Side-chain edits in a minibinder against methenyltetrahydrofolate cyclohydrolase

The target, a bacterial methenyltetrahydrofolate cyclohydrolase: MKLVDMTICEFSDEVDSKSPAPGGGSVSALAANIGVGLSRMMAHLSFGKQKYESLDKSIRVEFLNRFNQLSDIRQELVDLIDKDTESFNEFMKAIKLPKNTKEQINYRNNAIQDATLFSIDIPFKTAKKSLKALNIIDYILEYGNQNTITDLGVGVLMLYTGVEGAVLNVKGNLKLLENQELKEYYNKECQSILNQAILIKDSILSTIHNKL

The starting design, a 70-residue minibinder: SPMTRERFLALLAETSAALEADGGMSHQAFLNLYHLALEADKTAAERGETDDPFELTDMAIDLMDKFYPQ

Predicted starting complex, target first:
């Protein structure tokens, strides 16, 4: 059964078990997906209201553009929930390849590094997509239905969890990567992603608290 | 300090016992076990403790294959 086909209780029970999945990578992608949903809830509850409909046309066009971008990001995040398990299954296949000849050892080593890169790239995508969502929700904060501002606040916390949780998973998987240039790239990019996410999260949450 | 052959064998025995006793491991824990096995094989080869460059990683793979649900 795919993780995304579980009920909420089934997913939660499986996390609270001895099962190797879902783990932190899948949970980070789910957290971010829900965070996007909460930010879009604020937008959904703005459409058709007099305050929103009376906004300048250029503002409404950009609001809709960001609303639509968030839909794409939400779908991309949902697709990443099960890919964490897929990447581990590829790693398991690679480490079991034959190694009786020099040619086999070389092929196996390359397969292990490819599977390792897959296992790094999945949470890296989660972190990047979560940050992208954080970067574009300020328009919803500014122009959206203010009666739902606390739901946006929860959404920001969930998106940030997606960023940092995913960064932790990238760092955990980097240990097996041999390519030092790629290791340096991922470490640098993860630190940049995390620093940006912290600033955005703190700024939005401060704005929300000040309005309450 | 690097993982030694002796320390890894102790870790593997403890991990195996925990898994037999109806324990579990996350994907991250399995990957870390494999990483430590690689380090231990490298250390053992450097110290002349083994002629088999795959000794400890093979033991880790056998454990992972036995207890990973797929």
């Amino acid at each position: 059964m795919k993780l995304v086909d579980m009920t909420i209780c089934e997913f939660s029970d499986e996390v609270d078990s001895k099962s190797p999945a879902p783990g932190g990578g899948s949970v980070s992608a789910l957290a971010a997906n829900i965070g996007v949903g909460l930010s879009r809830m604020m937008a959904h509850l703005s459409f058709g209201k007099q305050k929103y409909e009376s906004l300048d046309k250029s503002i409404r066009v950009e609001f809709l553009n960001r609303f639509n971008q968030l839909s794409d990001i939400r779908q991309e995040l949902v697709d990443l929930i099960d890919k964490d398990t897929e990447s581990f299954n590829e790693f398991m296949k690679a480490i079991k390849l034959p190694k009786n000849t020099k040619e086999q050892i070389n092929y196996r080593n390359n397969a292990i590094q490819d599977a390792t890169l897959f296992s790094i790239d999945i949470p890296f995508k989660t972190a990047k997509k979560s940050l992208k969502a954080l970067n574009i929700i300020d328009y919803i904060l500014e122009y959206g239905n203010q009666n739902t501002i606390t739901d946006l606040g929860v959404g920001v916390l969930m998106l940030y969890t997606g960023v940092e949780g995913a960064v932790l998973n990238v760092k955990g998987n980097l240990k097996l990567l041999e390519n030092q240039e790629l290791k340096e790239y991922y470490n640098k990019e993860c630190q940049s992603i995390l620093n940006q996410a912290i600033l955005i999260k703190d700024s939005i949450l401060s704005t929300i608290h000040n309005k309450l | 300090s690097p993982m030694t052959r002796e320390r890894f064998l102790a870790l593997l025995a403890e991990t195996s016992a925990a898994l037999e006793a109806d324990g579990g491991m996350s994907h991250q824990a399995f990957l870390n076990l494999y990483h430590l096995a690689l380090e231990a094989d490298k250390t053992a080869a450097e110290r002349g403790e083994t002629d088999d460059p795959f000794e400890l990683t093979d033991m880790a793979i056998d454990l992972m294959d036995k207890f990973y649900p797929q």

The site is a largely helical surface of the target, with hydrophobic side chains at F88, F91, M92, I95 and L176. Around them lie the target's loop residue P20, its polar N173 and its lysines K18, K96, K99 and K175. The binder meets this surface with its second and third helices and nearby loops.

All structures and changes in binding described here are computed, and none is measured. Each candidate is made from the best design so far, called the template, and compared with it. Edits always refer to the binder.

1. Is the H35E, D65Q candidate predicted to be a better binder than the template? Result: No, it is predicted to be a poorer one. The binder's E35 rests against the target's K175 and L176, as the histidine does. Its Q65 trades a salt bridge with target K96 for a hydrogen bond, and its P69 leaves target P20. The cost could come from losing the histidine ring, the charge pair or both.

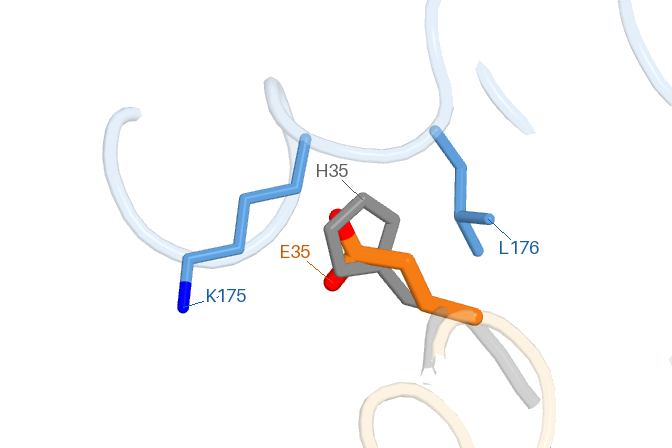
H35E beside target K175 and L176, with the old side chain in gray, the new one in orange and the target's residues in blue. Here and below, any dashes link polar atoms that lie close in one sampled model; the text follows the consensus of the predictions, so the two can differ.

2. With L31G and D65K, is the binder expected to become less sticky toward the target? Result: No, it is modelled as about equally sticky, and the template stays. The binder's L31 lies against the target's F88, F91 and L176, whereas glycine only grazes F88 and L176. The new K65 gives up the salt bridge to target K96. Fresh hydrogen bonds, from binder Q28 to target N169 and from binder H35 to the backbone of target K175, may offset these losses.

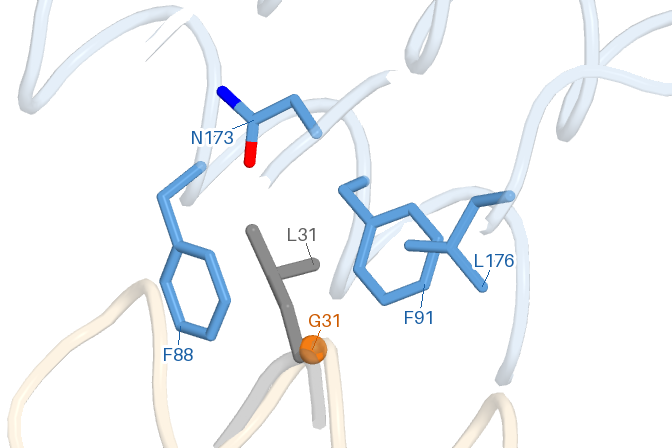
L31G with target F88, F91, N173 and L176.

3. Is I61E likely to improve, impair or maintain binding? Result: It is predicted to impair binding severely. The binder's I61, in the third helix, sits against target I95. Glutamate keeps that contact and adds salt bridges to the target's K99 and R108, so the contacts alone do not explain the drop. Possibly the new pairings cannot repay the cost of stripping water from a charge beside a hydrophobic patch.

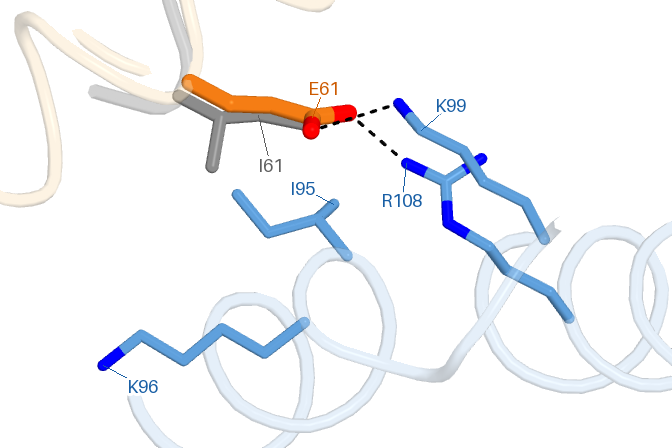
I61E with target I95, K96, K99 and R108.

4. Is the D22Y, M64Q candidate computed to bind worse than the template? Result: No, it is computed to be roughly equivalent, and neither edit is carried forward. In the binder's loop, Y22 loses the aspartate's salt bridge and backbone hydrogen bond to target K18. In the third helix, Q64 only brushes the target's F88 and M92, where methionine lies against M92 and I95. Binder F30 gains contact with target M92, which may be partial compensation.

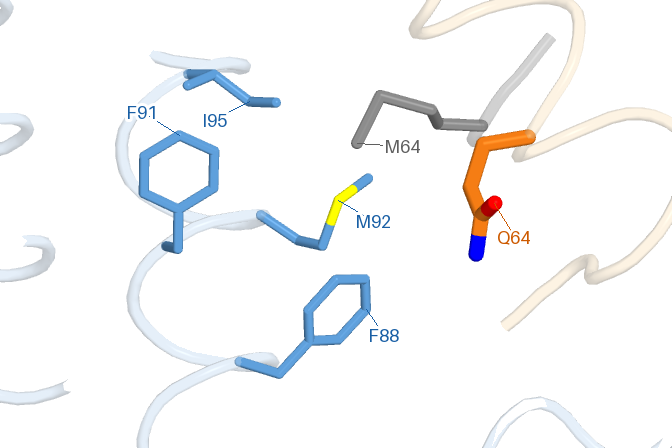
M64Q with target F88, F91, M92 and I95.

5. Would you keep the G24P, M64L candidate or drop it? Result: Drop it; predicted binding suffers. Proline brings the binder's loop against target P20 but restricts a backbone that glycine leaves free. Binder L64 holds target M92 and lets go of I95, while the binder's Y68 and P69 lose contacts near the end of the chain. Either the stiffer loop or the branched leucine could be responsible.

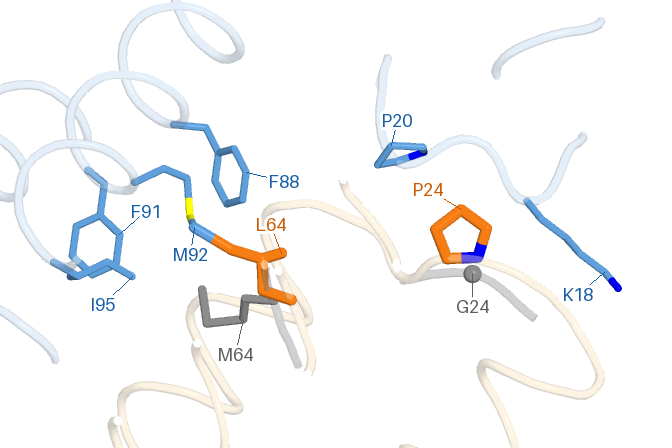
M64L and G24P with target K18, P20, F88, M92 and I95.

6. Do G24D and Q28V improve predicted binding to the target? Result: No, they make it far worse. The binder's D24 settles against target K18, while its D22 loses packing there. In the second helix, V28 finds no lasting contact, and the glutamine's hydrogen bond to target N173 disappears. Valine is short, nonpolar and less suited to a helix, but its effect cannot be separated from that of the loop edit.

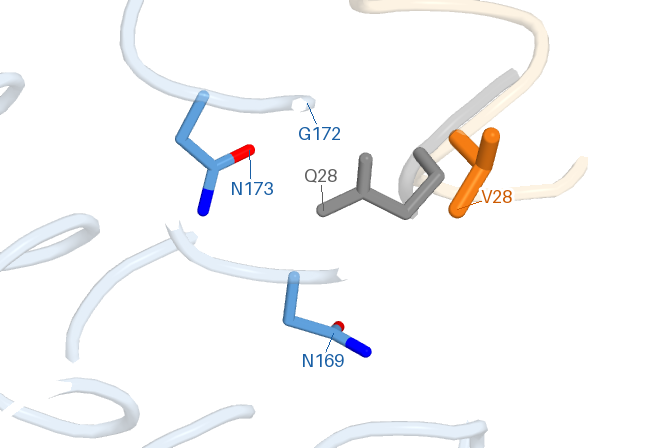
Q28V with target N169, G172 and N173.

7. Is the G24N candidate predicted to be a better binder than the template? Result: No, it is predicted to bind more poorly. The binder's glycine hardly reaches target K18, and asparagine adds contact with target P20, so lost contacts are an unlikely cause. This single edit suggests that the loop benefits from glycine itself, perhaps for its small size or the backbone angles it permits.

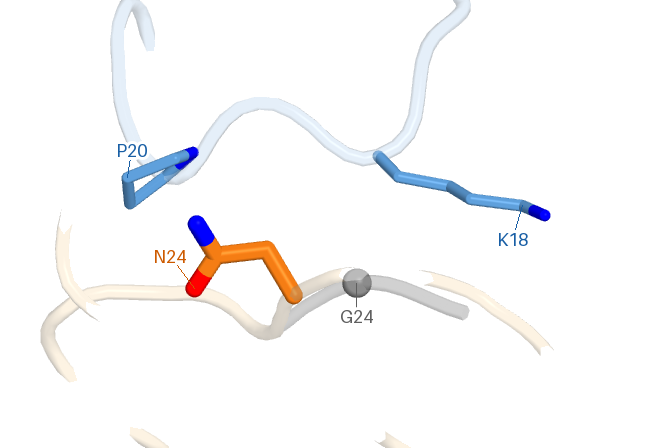
G24N with target K18 and P20.

8. With D22G and K42R, is the binder expected to become less sticky? Result: No, it is expected to become stickier, and both edits enter the template. Binder G22 keeps the backbone hydrogen bond to target K18 and sheds the salt bridge. At binder position 42, in the second helix, neither lysine nor arginine holds a steady contact in this comparison. The contacts do not account for the gain, and neither edit can take sole credit.

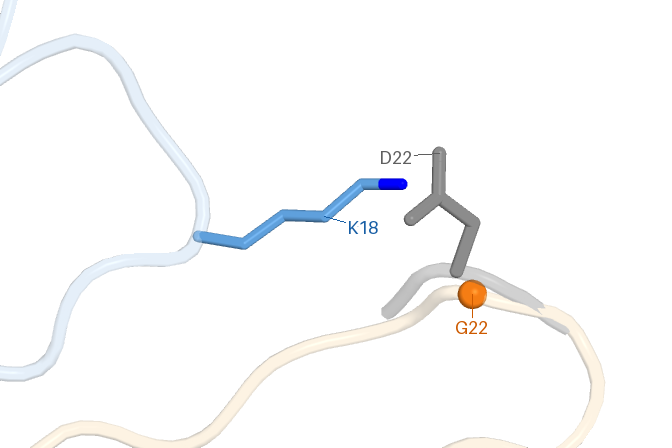
D22G with target K18.

9. Are L31K and Y34W likely to improve, impair or maintain binding? Result: They are predicted to improve it, and both are carried forward. Binder K31 keeps the leucine's contacts with target F88, F91 and L176 and takes over from binder Q28 in hydrogen bonding to target N173. Lysine can do both because its hydrocarbon stem ends in a polar tip. Binder W34 stays on target F91 and I95 and reaches I112, giving up the tyrosine's contact with L176 and hydrogen bond to R108. The polar tip, the broader ring or both may help.

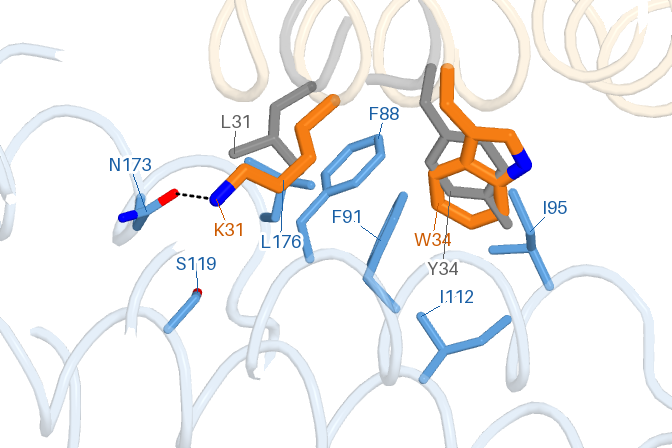
L31K and Y34W with target F88, F91, I95, I112, N173 and L176.

10. Is the F54W candidate computed to bind worse than the template? Result: No, computed binding is about the same, so F54 stays. From the binder loop before the third helix, either ring leans on the target's K99 and I105. Tryptophan finds no new partner, which suggests that phenylalanine already covers the available surface.

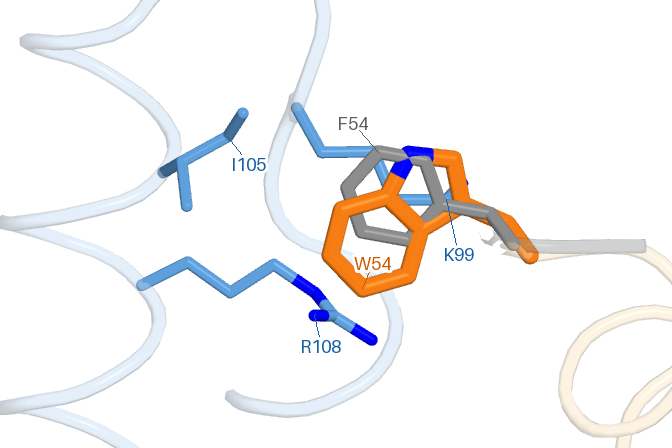
F54W with target K99, I105 and R108.

11. Would you keep the F30S candidate or drop it? Result: Drop it; modelled binding weakens. Both side chains touch target F88 from the binder's second helix, but serine offers a small polar group in place of a broad ring. It probably covers less of the hydrophobic patch and may also support the helix less well.

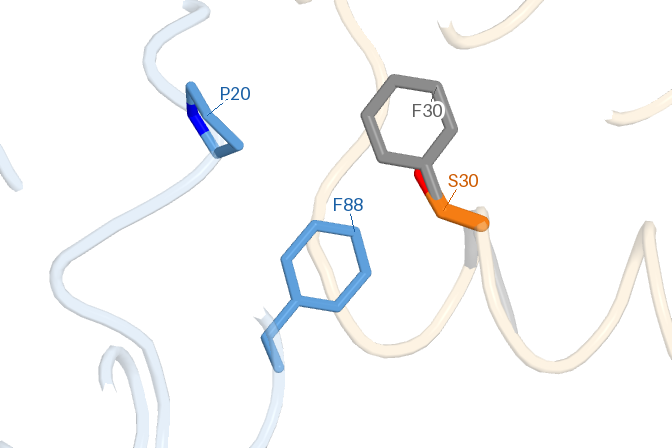
F30S with target P20 and F88.

12. Does K31D improve predicted binding to the target? Result: No, it makes predicted binding far worse. The template's K31 lies along target F88, F91 and L176 and hydrogen bonds to N173. The candidate cannot be placed reliably on the target, so its contacts are unknown. A plausible reading is that aspartate, lacking the long stem, would hold its negative charge among those hydrophobic side chains.

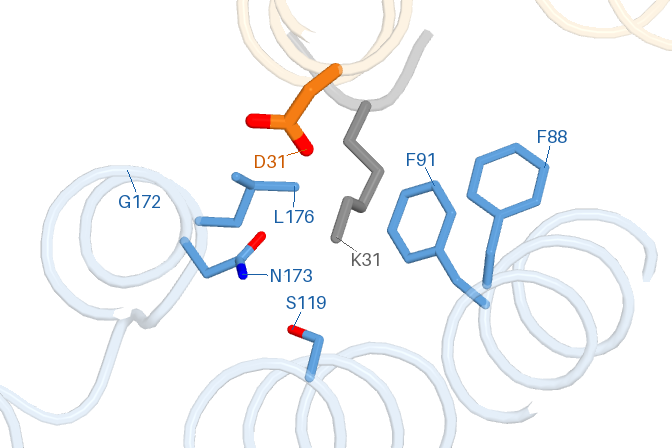
K31D laid onto the template's pose, with target F88, F91, N173 and L176.

13. Is the Q28S, K31F candidate predicted to be a better binder than the template? Result: No, the prediction is for poorer binding. Binder F31 touches target F88, F91, N173 and L176 but cannot make the lysine's hydrogen bond. Binder S28 loses the bond that glutamine now makes to the backbone of target G172, and binder W34 slips off target I112. Extra hydrophobic bulk seems not to make up for these losses, though the two edits are not separated.

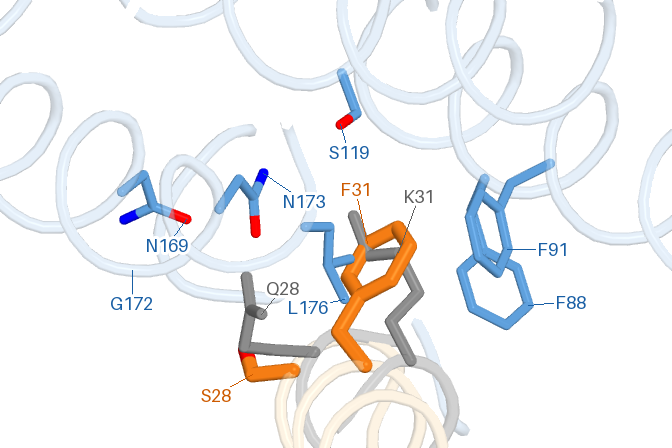
K31F and Q28S with target F88, F91, G172, N173 and L176.

14. With M25R and D58F, is the binder expected to become less sticky? Result: Yes, it is modelled as far less sticky. In the template, loop residue M25 only skims the target's K18, S19 and P20, while the binder's D58 forms a salt bridge with target K99. No trustworthy arrangement emerges for the candidate. Phenylalanine cannot form that bridge, and arginine might be repelled by target K18, so either edit could contribute.

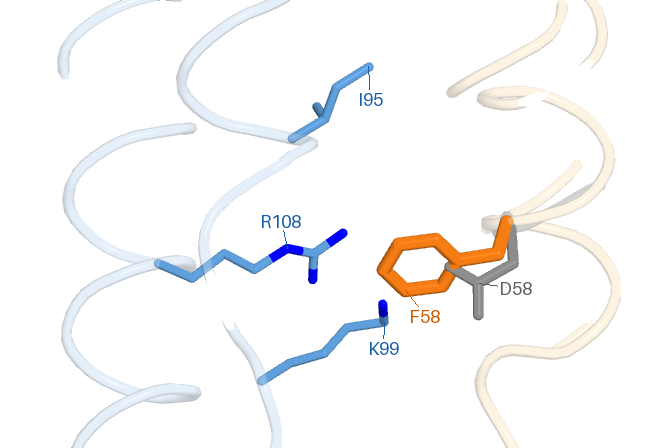
D58F laid onto the template's pose, with target I95, K99 and R108.

15. Is H27Y likely to improve, impair or maintain binding? Result: It is predicted to impair binding. Early in the binder's second helix, tyrosine keeps the histidine's backbone hydrogen bond with target P20 and its contacts with P20, T85 and F88. It also reaches target A21 but loses a hydrogen bond to D84. The larger ring may fit this corner less comfortably.

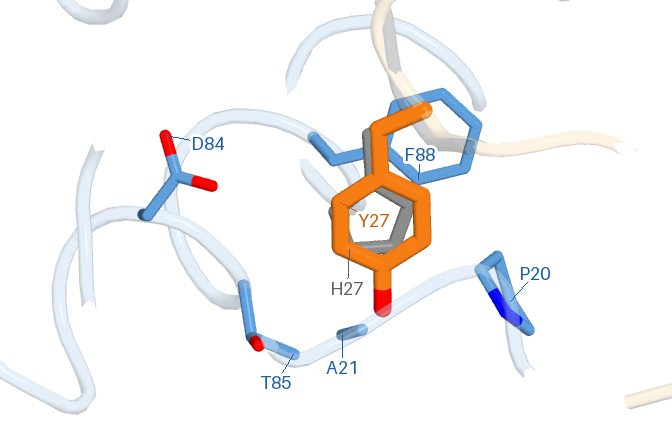
H27Y with target P20, A21, D84, T85 and F88.

16. Is the H27Q candidate computed to bind worse than the template? Result: No, the two are computed to be on par, and H27 stays. Glutamine retains the backbone bond with target P20 and lies against P20 and F88, while losing the target's T85 and D84. The bond to D84 thus looks dispensable, which points to size or shape as the likelier problem with tyrosine.

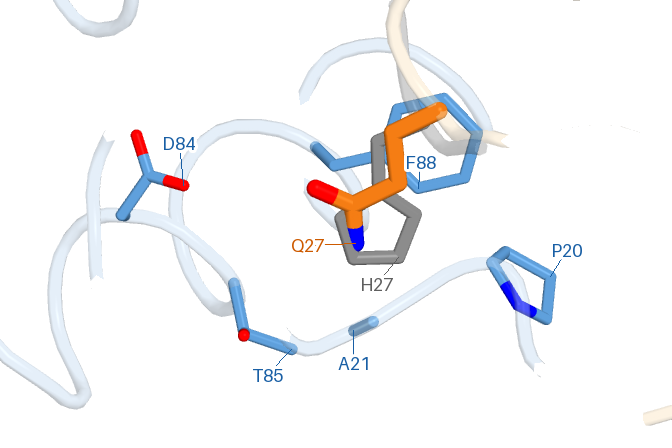
H27Q with target P20, A21, D84, T85 and F88.

17. Would you keep the G24E candidate or drop it? Result: Drop it; binding is expected to suffer. Glutamate rests against target K18, which glycine scarcely touches, but forms no salt bridge. As with G24N, added contact comes with a poorer outcome, supporting the inference that the binder's loop is best shaped with glycine here.

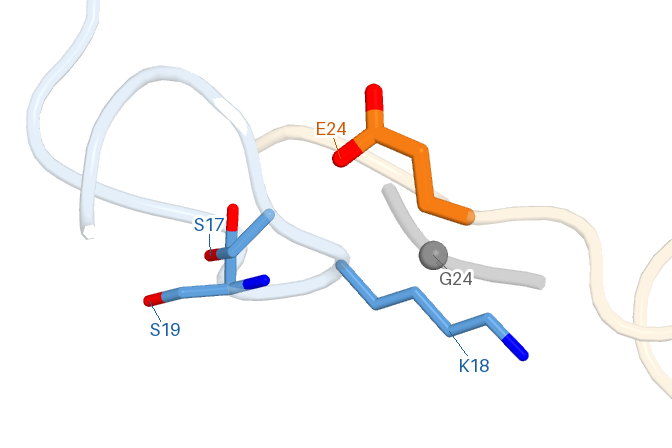
G24E with target S17, K18 and S19.

18. Does M64F improve predicted binding to the target? Result: Yes, predicted binding improves, and the edit enters the template. The binder's M64 lies against target M92, whereas phenylalanine spans the target's P20, F88 and M92. Its broad, rigid ring probably fills the space between the target's loop and helix better than methionine, or the glutamine and leucine tried in earlier pairs.

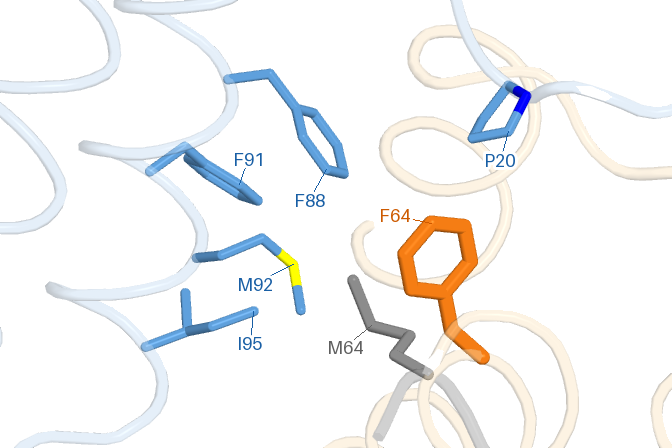
M64F with target P20, F88, F91, M92 and I95.

The best design overall is candidate 18, which carries D22G, L31K, Y34W, K42R and M64F: SPMTRERFLALLAETSAALEAGGGMSHQAFKNLWHLALEADRTAAERGETDDPFELTDMAIDLFDKFYPQ

It is predicted to bind far better than the starting design, and its interface is modelled with confidence. In this complex, binder R42 also forms a salt bridge with target E178.

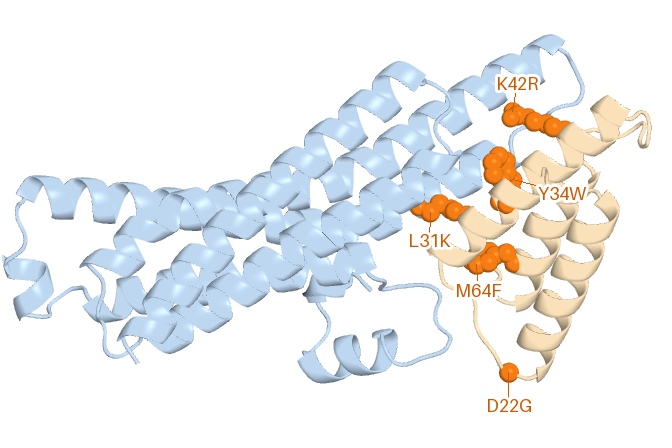
The whole final complex, with the target in pale blue, the binder in pale orange and the side chains that differ from the start as orange spheres.

What does this target want from a binder? The predictions favor hydrophobic cover for its F88, F91, M92 and I95, supplied by aromatic rings at binder positions 30, 34 and 64 and isoleucine at 61. At binder position 31 they favor lysine, which packs along its stem and hydrogen bonds at its tip, though its gain is seen only together with W34. Around this core, the favored binder has glycine at 22 and 24, histidine or glutamine at 27, glutamine at 28, histidine at 35 and either phenylalanine or tryptophan at 54. Its R42, D58 and D65 pair with the target's E178, K99 and K96, although none of those pairings is tested alone.

The predictions disfavor acidic side chains at binder positions 31 and 61, serine at 30, tyrosine at 27 and every replacement tried for G24. An added contact or salt bridge does not by itself improve predicted binding: the side chain also has to suit its surroundings.